# Mutational analysis of a minibinder against a DUF192 domain-containing protein

The target was a bacterial DUF192 domain-containing protein.

Target sequence: MPRAILIVMIGWMWMAGCNRQVSSEEAISLKPVTLPGGQQVMAEVMLRPEDMMRGMMYRASLAPDRGMLFVHARPGKYTYWMHNVRIPLDIIWMDSGHRIVEMSPETPPCLERDPVKCPQYGGRENAQFVLELAGGMAARYGLAVGQIVSF

Starting binder sequence: QEELGFGYIPFEEPPSPEELERVLKEFERMIKEAGLPEEEQEQLYRVIEKIRELYEEGDDDIFNSQGNFHFRYIQYMLKEGRKKKEREKEQ

A model of the two together, with the target as the first chain:
């Protein structure tokens, strides 16, 4: 049962002033991400491999002004999947210069018990940073390949 | 020291068949020892089989994040299993 319903995690959230950070061994680091249109998203920053692997797994929602920013140590062709992700996500790959190079809008959840059945997305372009937003927000913000994101 | 090849550093270039099989056998041993539920063990063995398939096909995924992605998933599941095991000792 892959769940944000690990209620134990919720208990830690009330101690942290209703922050939805649960069971993590480190505090959430929020970073402002300014989009090309001037809109700001507060992104949780994923640096450690285990945090990147967990990502949005088990979460019930992602607020329109929140995101998840994956920071890779070096440029590469990084694929992402939706295994145990319960909501659709917009996945946005950016190169070392913060230029959007690839996007996967409205990427559907994958709740397959067998992880090898979950499709992988992206990985066609060299990227170093990946931003995940709630599904549909990339279109609402007018994001497109070639634009620069500030963070 | 013994985290060579699958600790925190993904393969930067394809390993030899012998090195890959050594690493995969080490993962299989770690899965057995981690105390994961049988269903989760079976899921991880299927991921190991997928790695073997990709390698046999010569898929470039071994050279990019997609190939390393499968290794990272196994490492993540093993780490979660150890955390669960430690919590059970503390009751």
């Amino acid at each position: 049962m892959p769940r944000a319903i690990l209620i134990v995690m919720i208990g830690w959230m009330w101690m942290a002033g209703c922050n939805r950070q649960v069971s993590s061994e480190e505090a959430i680091s929020l970073k402002p991400v300014t989009l090309p249109g001037g809109q700001q998203v507060m992104a949780e920053v994923m640096l450690r491999p285990e945090d990147m692997m967990r990502g949005m797994m088990y979460r019930a929602s992602l607020a329109p002004d929140r995101g998840m920013l994956f920071v890779h140590a070096r440029p590469g062709k990084y694929t992402y999947w939706m295994h145990n992700v319960r909501i659709p996500l917009d996945i946005i790959w950016m190169d070392s210069g913060h230029r959007i190079v690839e996007m996967s809008p409205e990427t559907p959840p994958c709740l397959e018990r067998d992880p090898v059945k979950c499709p992988q997305y992206g990985g066609r372009e060299n990227a170093q940073f990946v931003l995940e937003l709630a599904g549909g927000m990339a279109a609402r913000y007018g994001l497109a390949v070639g634009q620069i994101v500030s963070f | 020291q013994e985290e060579l090849g699958f600790g925190y550093i993904p393969f930067e270039e394809p390993p030899s068949p012998e090195e890959l099989e050594r690493v995969l056998k080490e993962f299989e041993r770690m899965i057995k020892e981690a105390g994961l539920p049988e269903e989760e063990q079976e899921q991880l063995y299927r991921v190991i089989e997928k790695i073997r398939e990709l390698y046999e096909e010569g898929d470039d995924d071994i050279f990019n994040s997609q190939g390393n992605f499968h290794f990272r998933y196994i490492q993540y599941m093993l780490k979660e299993g150890r955390k669960k095991k430690e919590r059970e000792k503390e009751q």

Every structure and outcome below reflects a computational prediction of the interface, not a laboratory measurement.

## 1. Ser65Ala

For the binder in complex with the target, Ser65Ala was predicted to be affinity-neutral. Ser65, in binder helix 3, only grazed target Tyr78, and alanine made a similarly marginal contact with target Arg74. Target Gln120 exchanged its packing against binder Phe69 for a hydrogen bond with binder His70. The serine hydroxyl appeared dispensable, and the starting design remained the parent.

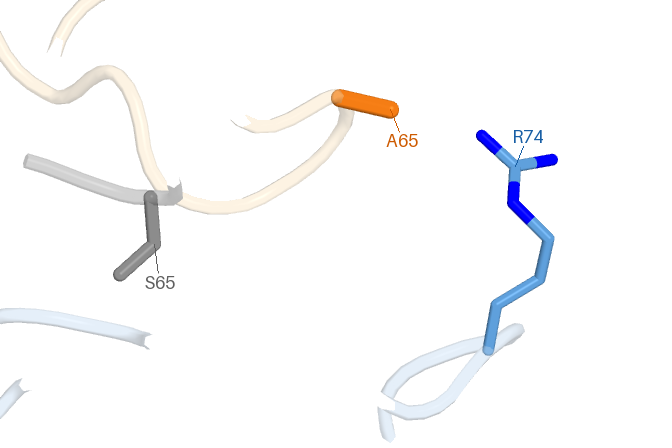
Ser65Ala near target Arg74, with the old binder laid onto the new pose, the old side chain in gray, the new one in orange and the target in blue. Dashes in these pictures mark polar contacts in a single prediction; the description keeps to bonds found in a majority of the models.

## 2. Gln43Arg

The predicted verdict on Gln43Arg, in binder helix 2, was neutral for binding. Both side chains hydrogen-bonded to the backbone of target Arg113 and rested against target Pro115, although the pose shifted. Arginine added packing against Arg113 but also brought two positive charges together, and these effects may have cancelled. The mutation was not kept.

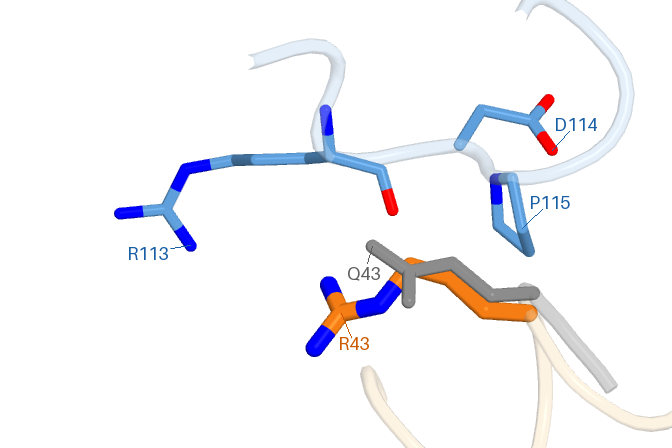
Gln43Arg with target Arg113, Asp114 and Pro115, the old binder superposed on the new pose.

## 3. Glu39Ala, Arg46Tyr and Phe69Leu

The modelled grip of the Glu39Ala, Arg46Tyr and Phe69Leu variant on the target loosened. In the parent, Glu39 and Arg46 of helix 2 formed salt bridges with target Arg113 and Asp114, respectively, while Phe69 of helix 3 lay against target Met53, Trp81 and Gln120. Removing two complementary charges and an aromatic ring plausibly weakened both patches. The variant could not be placed reliably, however, and no single mutation could be blamed. It was discarded.

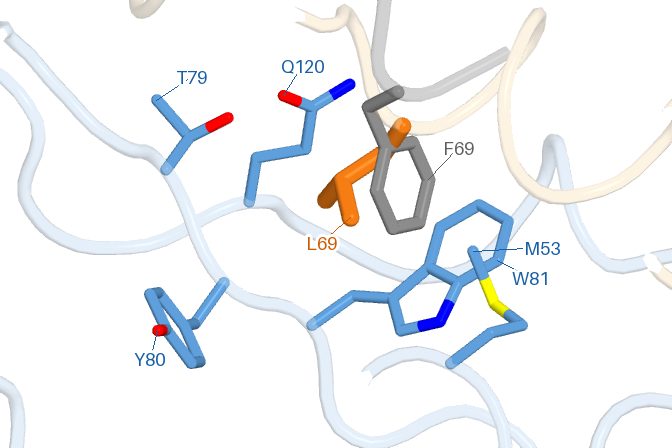
Phe69Leu with target Met53, Thr79, Tyr80, Trp81 and Gln120.

## 4. Phe69Tyr, Tyr73Leu and Glu80Met

Together, Phe69Tyr, Tyr73Leu and Glu80Met, all in binder helix 3, were predicted to reduce affinity greatly. The parent's Tyr73 nestled among target Met53, Trp81, His83 and Pro115 and hydrogen-bonded to His83. Binder Phe69 shared part of that surface, whereas Glu80 only brushed target Arg54. Leucine lacks tyrosine's broad ring, which may have mattered, but its effect was not isolated and no dependable pose emerged. The parent was retained.

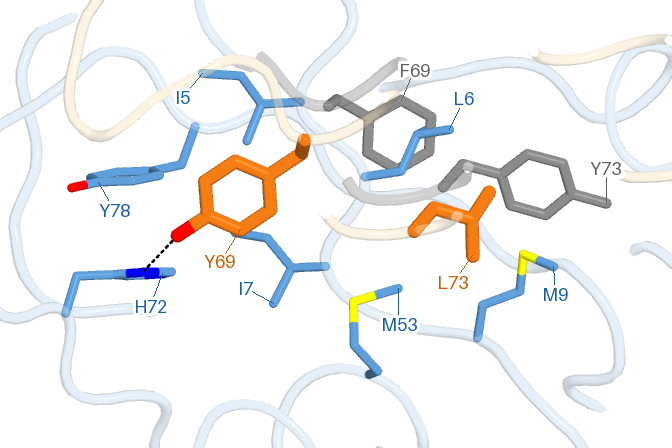
Phe69Tyr and Tyr73Leu with target residues including Met53, His72 and Tyr78.

## 5. Arg46Lys

Arg46Lys received a computed verdict of neutral for binding. From binder helix 2, lysine reproduced both the packing and the salt bridge that arginine had made with target Asp114, and binder Gln66 gained contact with target Tyr78. This suggested that either long, positive side chain could serve the aspartate. The parent was unchanged.

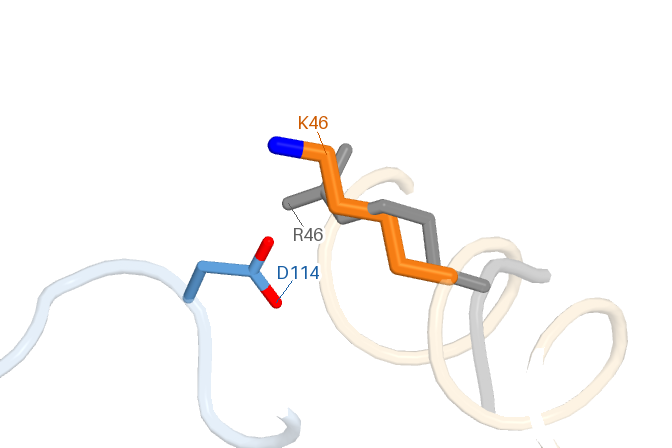
Arg46Lys beside target Asp114.

## 6. Arg46Tyr, Gln66Leu and Phe69Ile

With Arg46Tyr, Gln66Leu and Phe69Ile, the binder's predicted hold on the target loosened sharply. Tyrosine removed the charge that had paired with target Asp114, and isoleucine put a branched aliphatic group where a flat ring had met target Met53, Trp81 and Gln120. Binder Gln66 had scarcely reached target Thr79. The lost charge and ring were plausible causes, but the variant's placement was too uncertain to confirm either, and it was dropped.

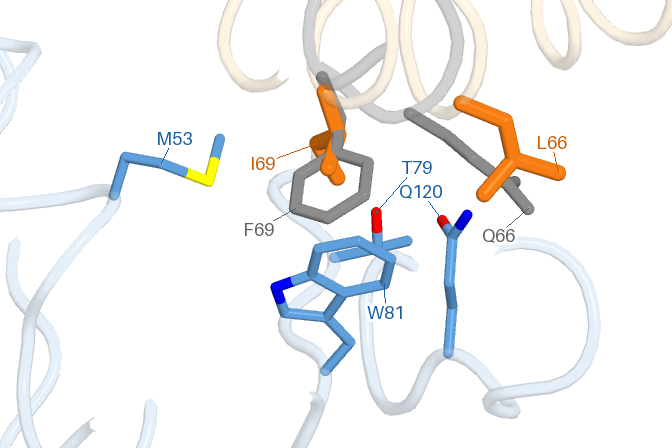
Phe69Ile and Gln66Leu with target Met53, Thr79, Trp81 and Gln120, the variant laid onto the parent's pose.

## 7. Glu12Leu, Ser65Pro and Lys83Arg

In the modelled complex, the combination of Glu12Leu, Ser65Pro and Lys83Arg was affinity-reducing. Binder Glu12, in a loop, and Lys83, in helix 3, had made no persistent target contact, and Ser65 had made only a marginal one. Lost contacts therefore did little to explain why this variant lacked a well-defined pose. Proline, which cannot donate a backbone hydrogen bond, may have disturbed helix 3, although it was not tested alone here. None of the mutations was kept.

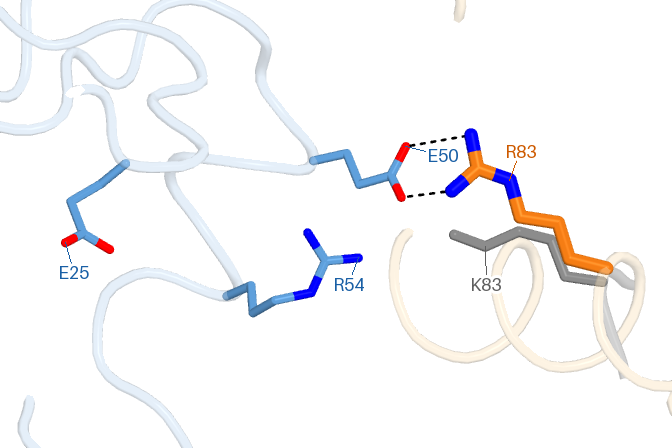
Lys83Arg with target Glu25, Glu50 and Arg54.

## 8. Phe69His

For Phe69His, the prediction was neutral for binding. The binder's phenylalanine had leaned on target Met53, Trp81 and Gln120. Histidine instead lay along target Thr79, Tyr80 and Trp81 and hydrogen-bonded to Gln120 and Thr79, including the latter's backbone. This partly polar site seemed to accept a smaller aromatic ring, with hydrogen bonds perhaps offsetting the lost Met53 contact. The parent kept phenylalanine.

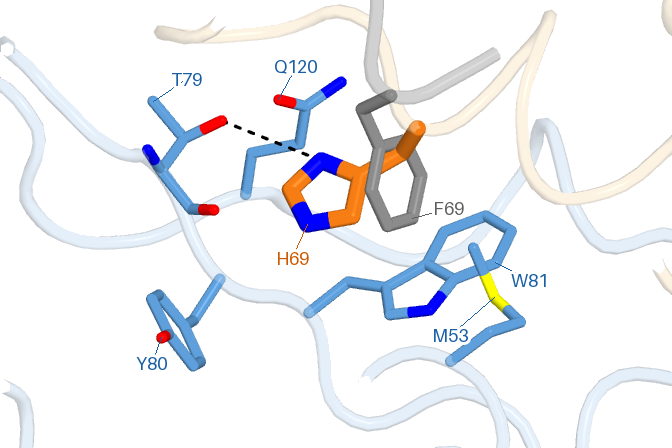
Phe69His with target Met53, Thr79, Tyr80, Trp81 and Gln120.

## 9. Glu80Pro

The grip of the Glu80Pro variant was predicted to loosen. Binder Glu80 had made only glancing contact with target Arg54, and the variant could not be positioned with confidence. Proline may have distorted helix 3 one turn from binder Tyr76, which lay against target Glu50, Met53 and Arg54, but the contacts did not establish a cause. The mutation was rejected.

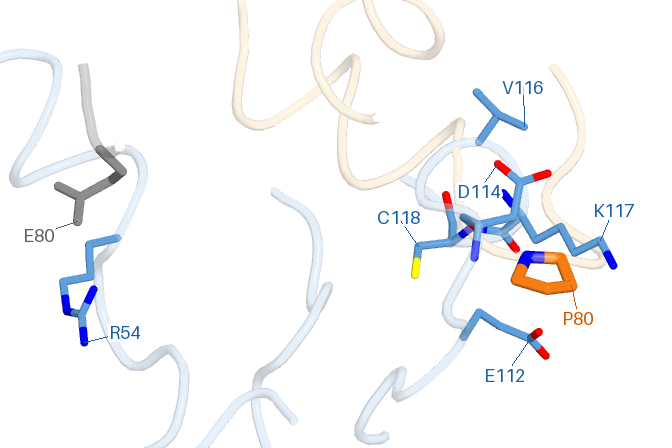
Glu80Pro laid onto the parent's pose, with target residues including Arg54, Asp114 and Val116.

## 10. Glu12Ser

Glu12Ser was computed to be an affinity-neutral change. Neither glutamate nor serine at this binder loop position engaged the target consistently, so shortening the side chain and removing its charge apparently cost the interface little. The parent stayed in place.

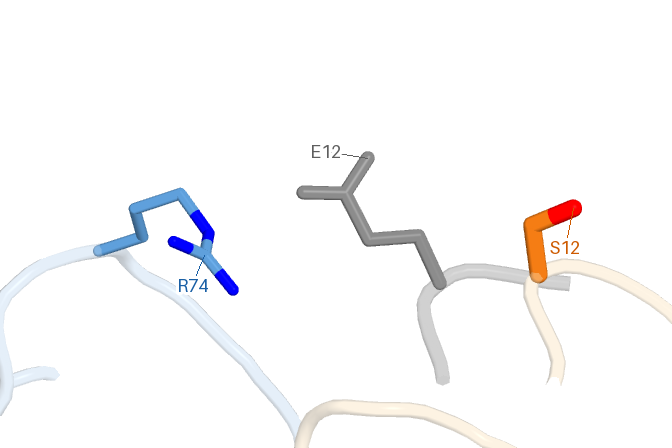
Glu12Ser with target Arg74.

## 11. Glu80Asp

The predicted verdict on Glu80Asp was destabilizing for binding. Aspartate preserved the negative charge on binder helix 3 but shortened the side chain by one methylene, and no trustworthy pose was obtained. Aspartate generally suits helices less well than glutamate, yet the parent's faint contact with target Arg54 offered no clear explanation. Glutamate was retained.

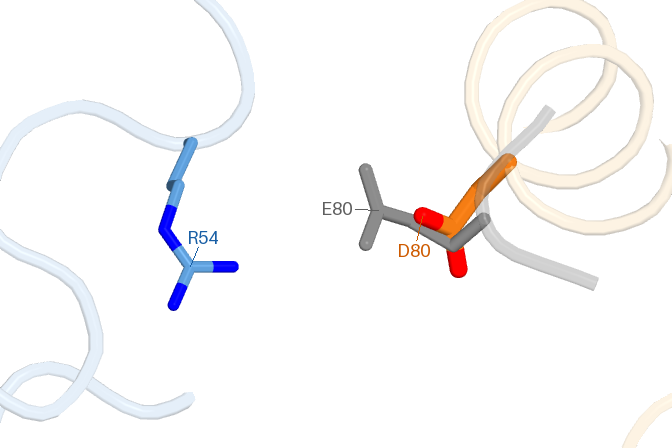
Glu80Asp with target Arg54.

## 12. Glu12Met, Arg72Met and Tyr73Lys

The modelled grip of the Glu12Met, Arg72Met and Tyr73Lys variant weakened greatly. In the parent, Glu12 had no stable target partner and Arg72 only skimmed target Met53, whereas Tyr73 sat among target Met53, Trp81, His83 and Pro115. A flexible, charged lysine probably suited that largely nonpolar surface poorly. The variant's binding mode was unresolved, however, and the other mutations could have contributed. It was not carried forward.

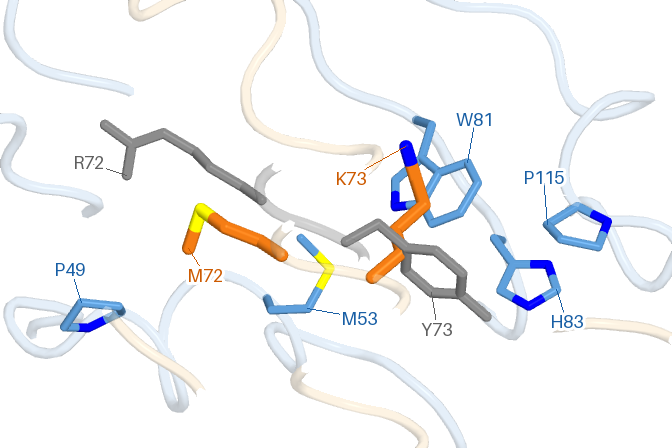
Tyr73Lys and Arg72Met with target Pro49, Met53, Trp81, His83 and Pro115.

## 13. Arg46Lys, Lys50Leu and Glu80Asp

Combined, Arg46Lys, Lys50Leu and Glu80Asp were predicted to be affinity-neutral. On binder helix 2, Lys46 kept the salt bridge to target Asp114 and also reached target Val116, which Leu50 contacted as lysine had. Binder Asp80 stayed at the fringe of target Arg54. Elsewhere, binder Asp61 gained a salt bridge to target Lys77, and binder His70 a hydrogen bond to target Gln120. These additions may have offset the penalty seen with Glu80Asp alone. The parent was not replaced.

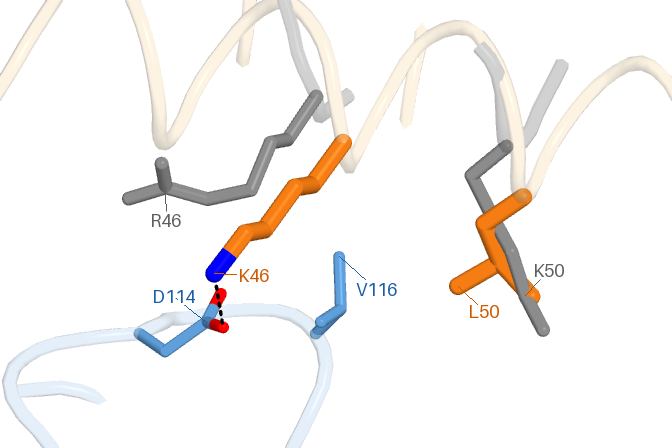
Arg46Lys and Lys50Leu with target Asp114 and Val116.

## 14. Ile62Arg

The computed verdict on Ile62Arg was strongly stabilizing for binding. Neither residue at this position in binder helix 3 made a lasting target contact, so direct interactions did not explain the gain. Elsewhere, binder Glu12 and Ser65 settled against target Arg74 and Lys77, respectively, and binder His70 hydrogen-bonded to target Gln120. Binder Lys50 lost contact with target Val116, and binder Tyr73 lost its hydrogen bond to target His83.

Replacing a hydrophobic side chain with a charged one may have acted indirectly, by changing how helix 3 was presented. The His70 bond was unlikely to be the whole cause, since it had also appeared in neutral variants. This variant became the parent.

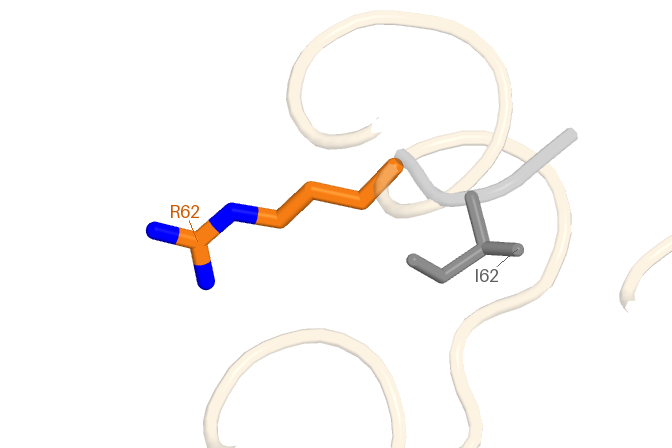
Ile62Arg with the old binder laid onto the new pose and no target residue near enough to be drawn.

## 15. Arg72Leu

Relative to the new parent, the predicted grip of the Arg72Leu variant loosened sharply. Arg72, in binder helix 3, had lightly touched target Met53 and Tyr78. Leucine pressed against Met53 and the pose shifted, bringing binder Pro10, Lys50 and Phe69 against target Tyr78, Val116 and Tyr80, respectively. The added packing did not explain the decline, though arginine's length or charge may have favored the parent's orientation. The result also cautioned against blaming variant 12 on Tyr73Lys alone. Arg72 was kept.

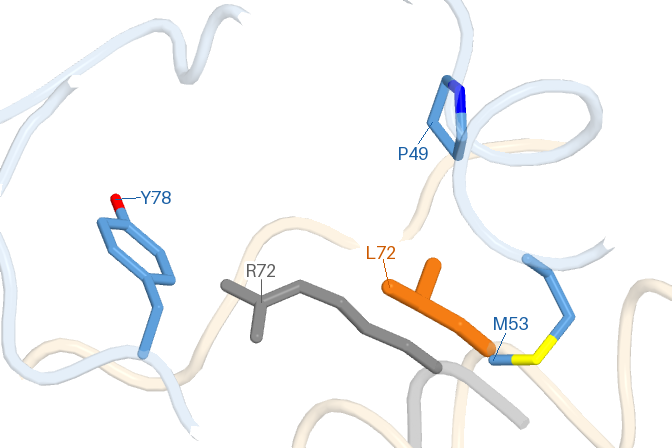
Arg72Leu with target Pro49, Met53 and Tyr78.

## 16. Tyr8Trp, His70Tyr and Glu80Gln

For the binder in complex with the target, Tyr8Trp, His70Tyr and Glu80Gln were together predicted to enhance affinity. The parent's Glu80 formed a salt bridge with target Arg54 but also lay close to the like charge of target Glu50. Neutral glutamine gave up the bridge and hydrogen-bonded to Glu50, plausibly relieving repulsion.

Binder Tyr70 lost histidine's hydrogen bond to target Gln120 and only grazed that residue, Trp81 and Val116. Binder loop position 8 had no steady target partner before or after, and binder Glu12 lost its packing against target Arg74. Glu80Gln offered the clearest chemical rationale, but its contribution was not isolated. All three mutations passed into the new parent.

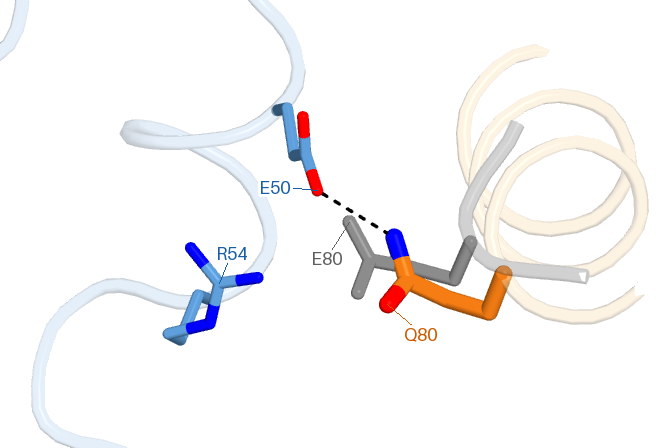
Glu80Gln with target Glu50 and Arg54.

## 17. Ser65Leu, Phe69Tyr and Tyr70Phe

Ser65Leu, Phe69Tyr and Tyr70Phe were jointly predicted to be destabilizing for binding. Each of these helix 3 positions nevertheless gained contacts. Leu65 reached target Thr79 as well as Lys77, Tyr69 added packing against target Tyr80 and hydrogen bonding to target Trp81, and Phe70 settled onto target Trp81 and Val116. However, the pose shifted and the salt bridge between binder Asp61 and target Lys77 disappeared, which may have outweighed the local gains. The parent was retained.

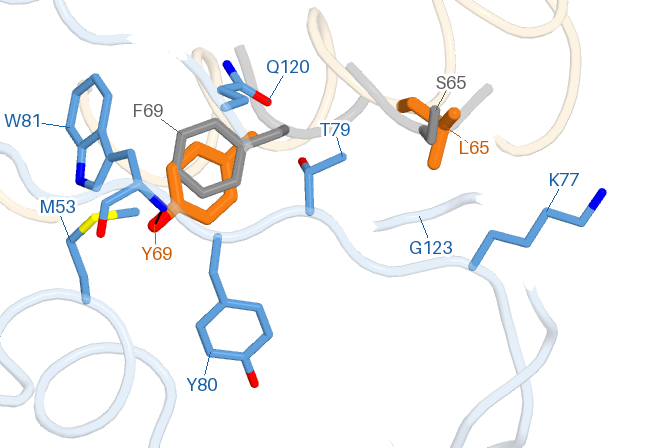
Phe69Tyr and Ser65Leu with target residues including Met53, Lys77, Thr79, Tyr80 and Trp81.

## 18. Gln66Ile

The modelled grip of the Gln66Ile variant neither tightened nor loosened. Isoleucine, in binder helix 3, preserved glutamine's packing against target Gln120 but not the backbone hydrogen bond to it, and binder Lys83 came near the like charge of target Arg54. The hydrogen bond thus appeared nonessential. The mutation was not adopted.

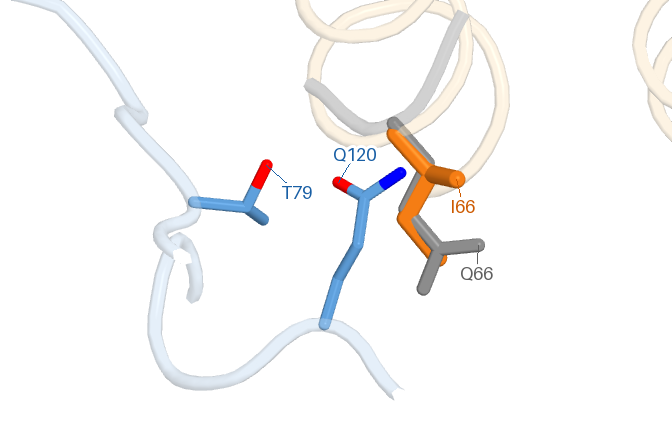
Gln66Ile with target Thr79 and Gln120.

## Final design and target preferences

The best design was variant 16, which carried Tyr8Trp, Ile62Arg, His70Tyr and Glu80Gln and was predicted to bind far better than the starting design, with a confidently modelled interface.

Final binder sequence: QEELGFGWIPFEEPPSPEELERVLKEFERMIKEAGLPEEEQEQLYRVIEKIRELYEEGDDDRFNSQGNFYFRYIQYMLKQGRKKKEREKEQ

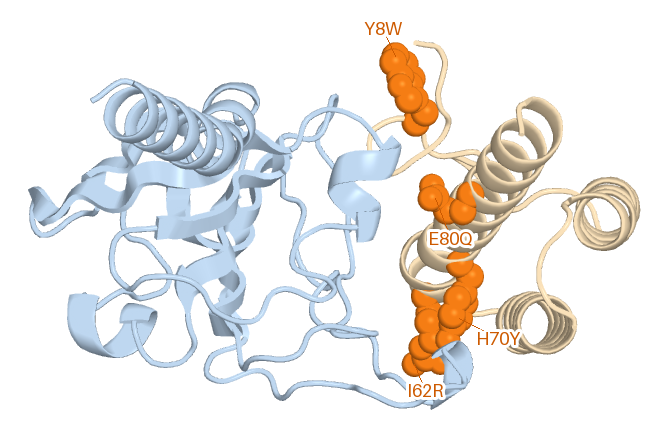
The final complex, with the target in pale blue, the binder in pale orange and the side chains that differ from the start as orange spheres.

The predictions favored an aromatic center on binder helix 3. Phe69 and Tyr73 covered target Met53 and Trp81, and Tyr76 lay against target Glu50 and Met53. Histidine was tolerated at position 69, whereas every variant with a nonaromatic residue at 69 or 73 fared worse, always alongside other mutations.

Around this center, the favored design matched the target's charges. Binder Glu39 and Asp61 paired with target Arg113 and Lys77, respectively, and arginine or lysine at binder position 46 paired with target Asp114. Binder Lys79, Lys83 and neutral Gln80 all engaged target Glu50. Binder Gln43 and Val47 added packing against target Pro115 and Val116.

The predictions also strongly preferred arginine to isoleucine at binder position 62, despite the absence of direct contact, and to leucine at 72. They argued against proline in helix 3, against stripping out the central rings or their flanking charges, and against adding hydrophobic contacts that came with a shifted pose.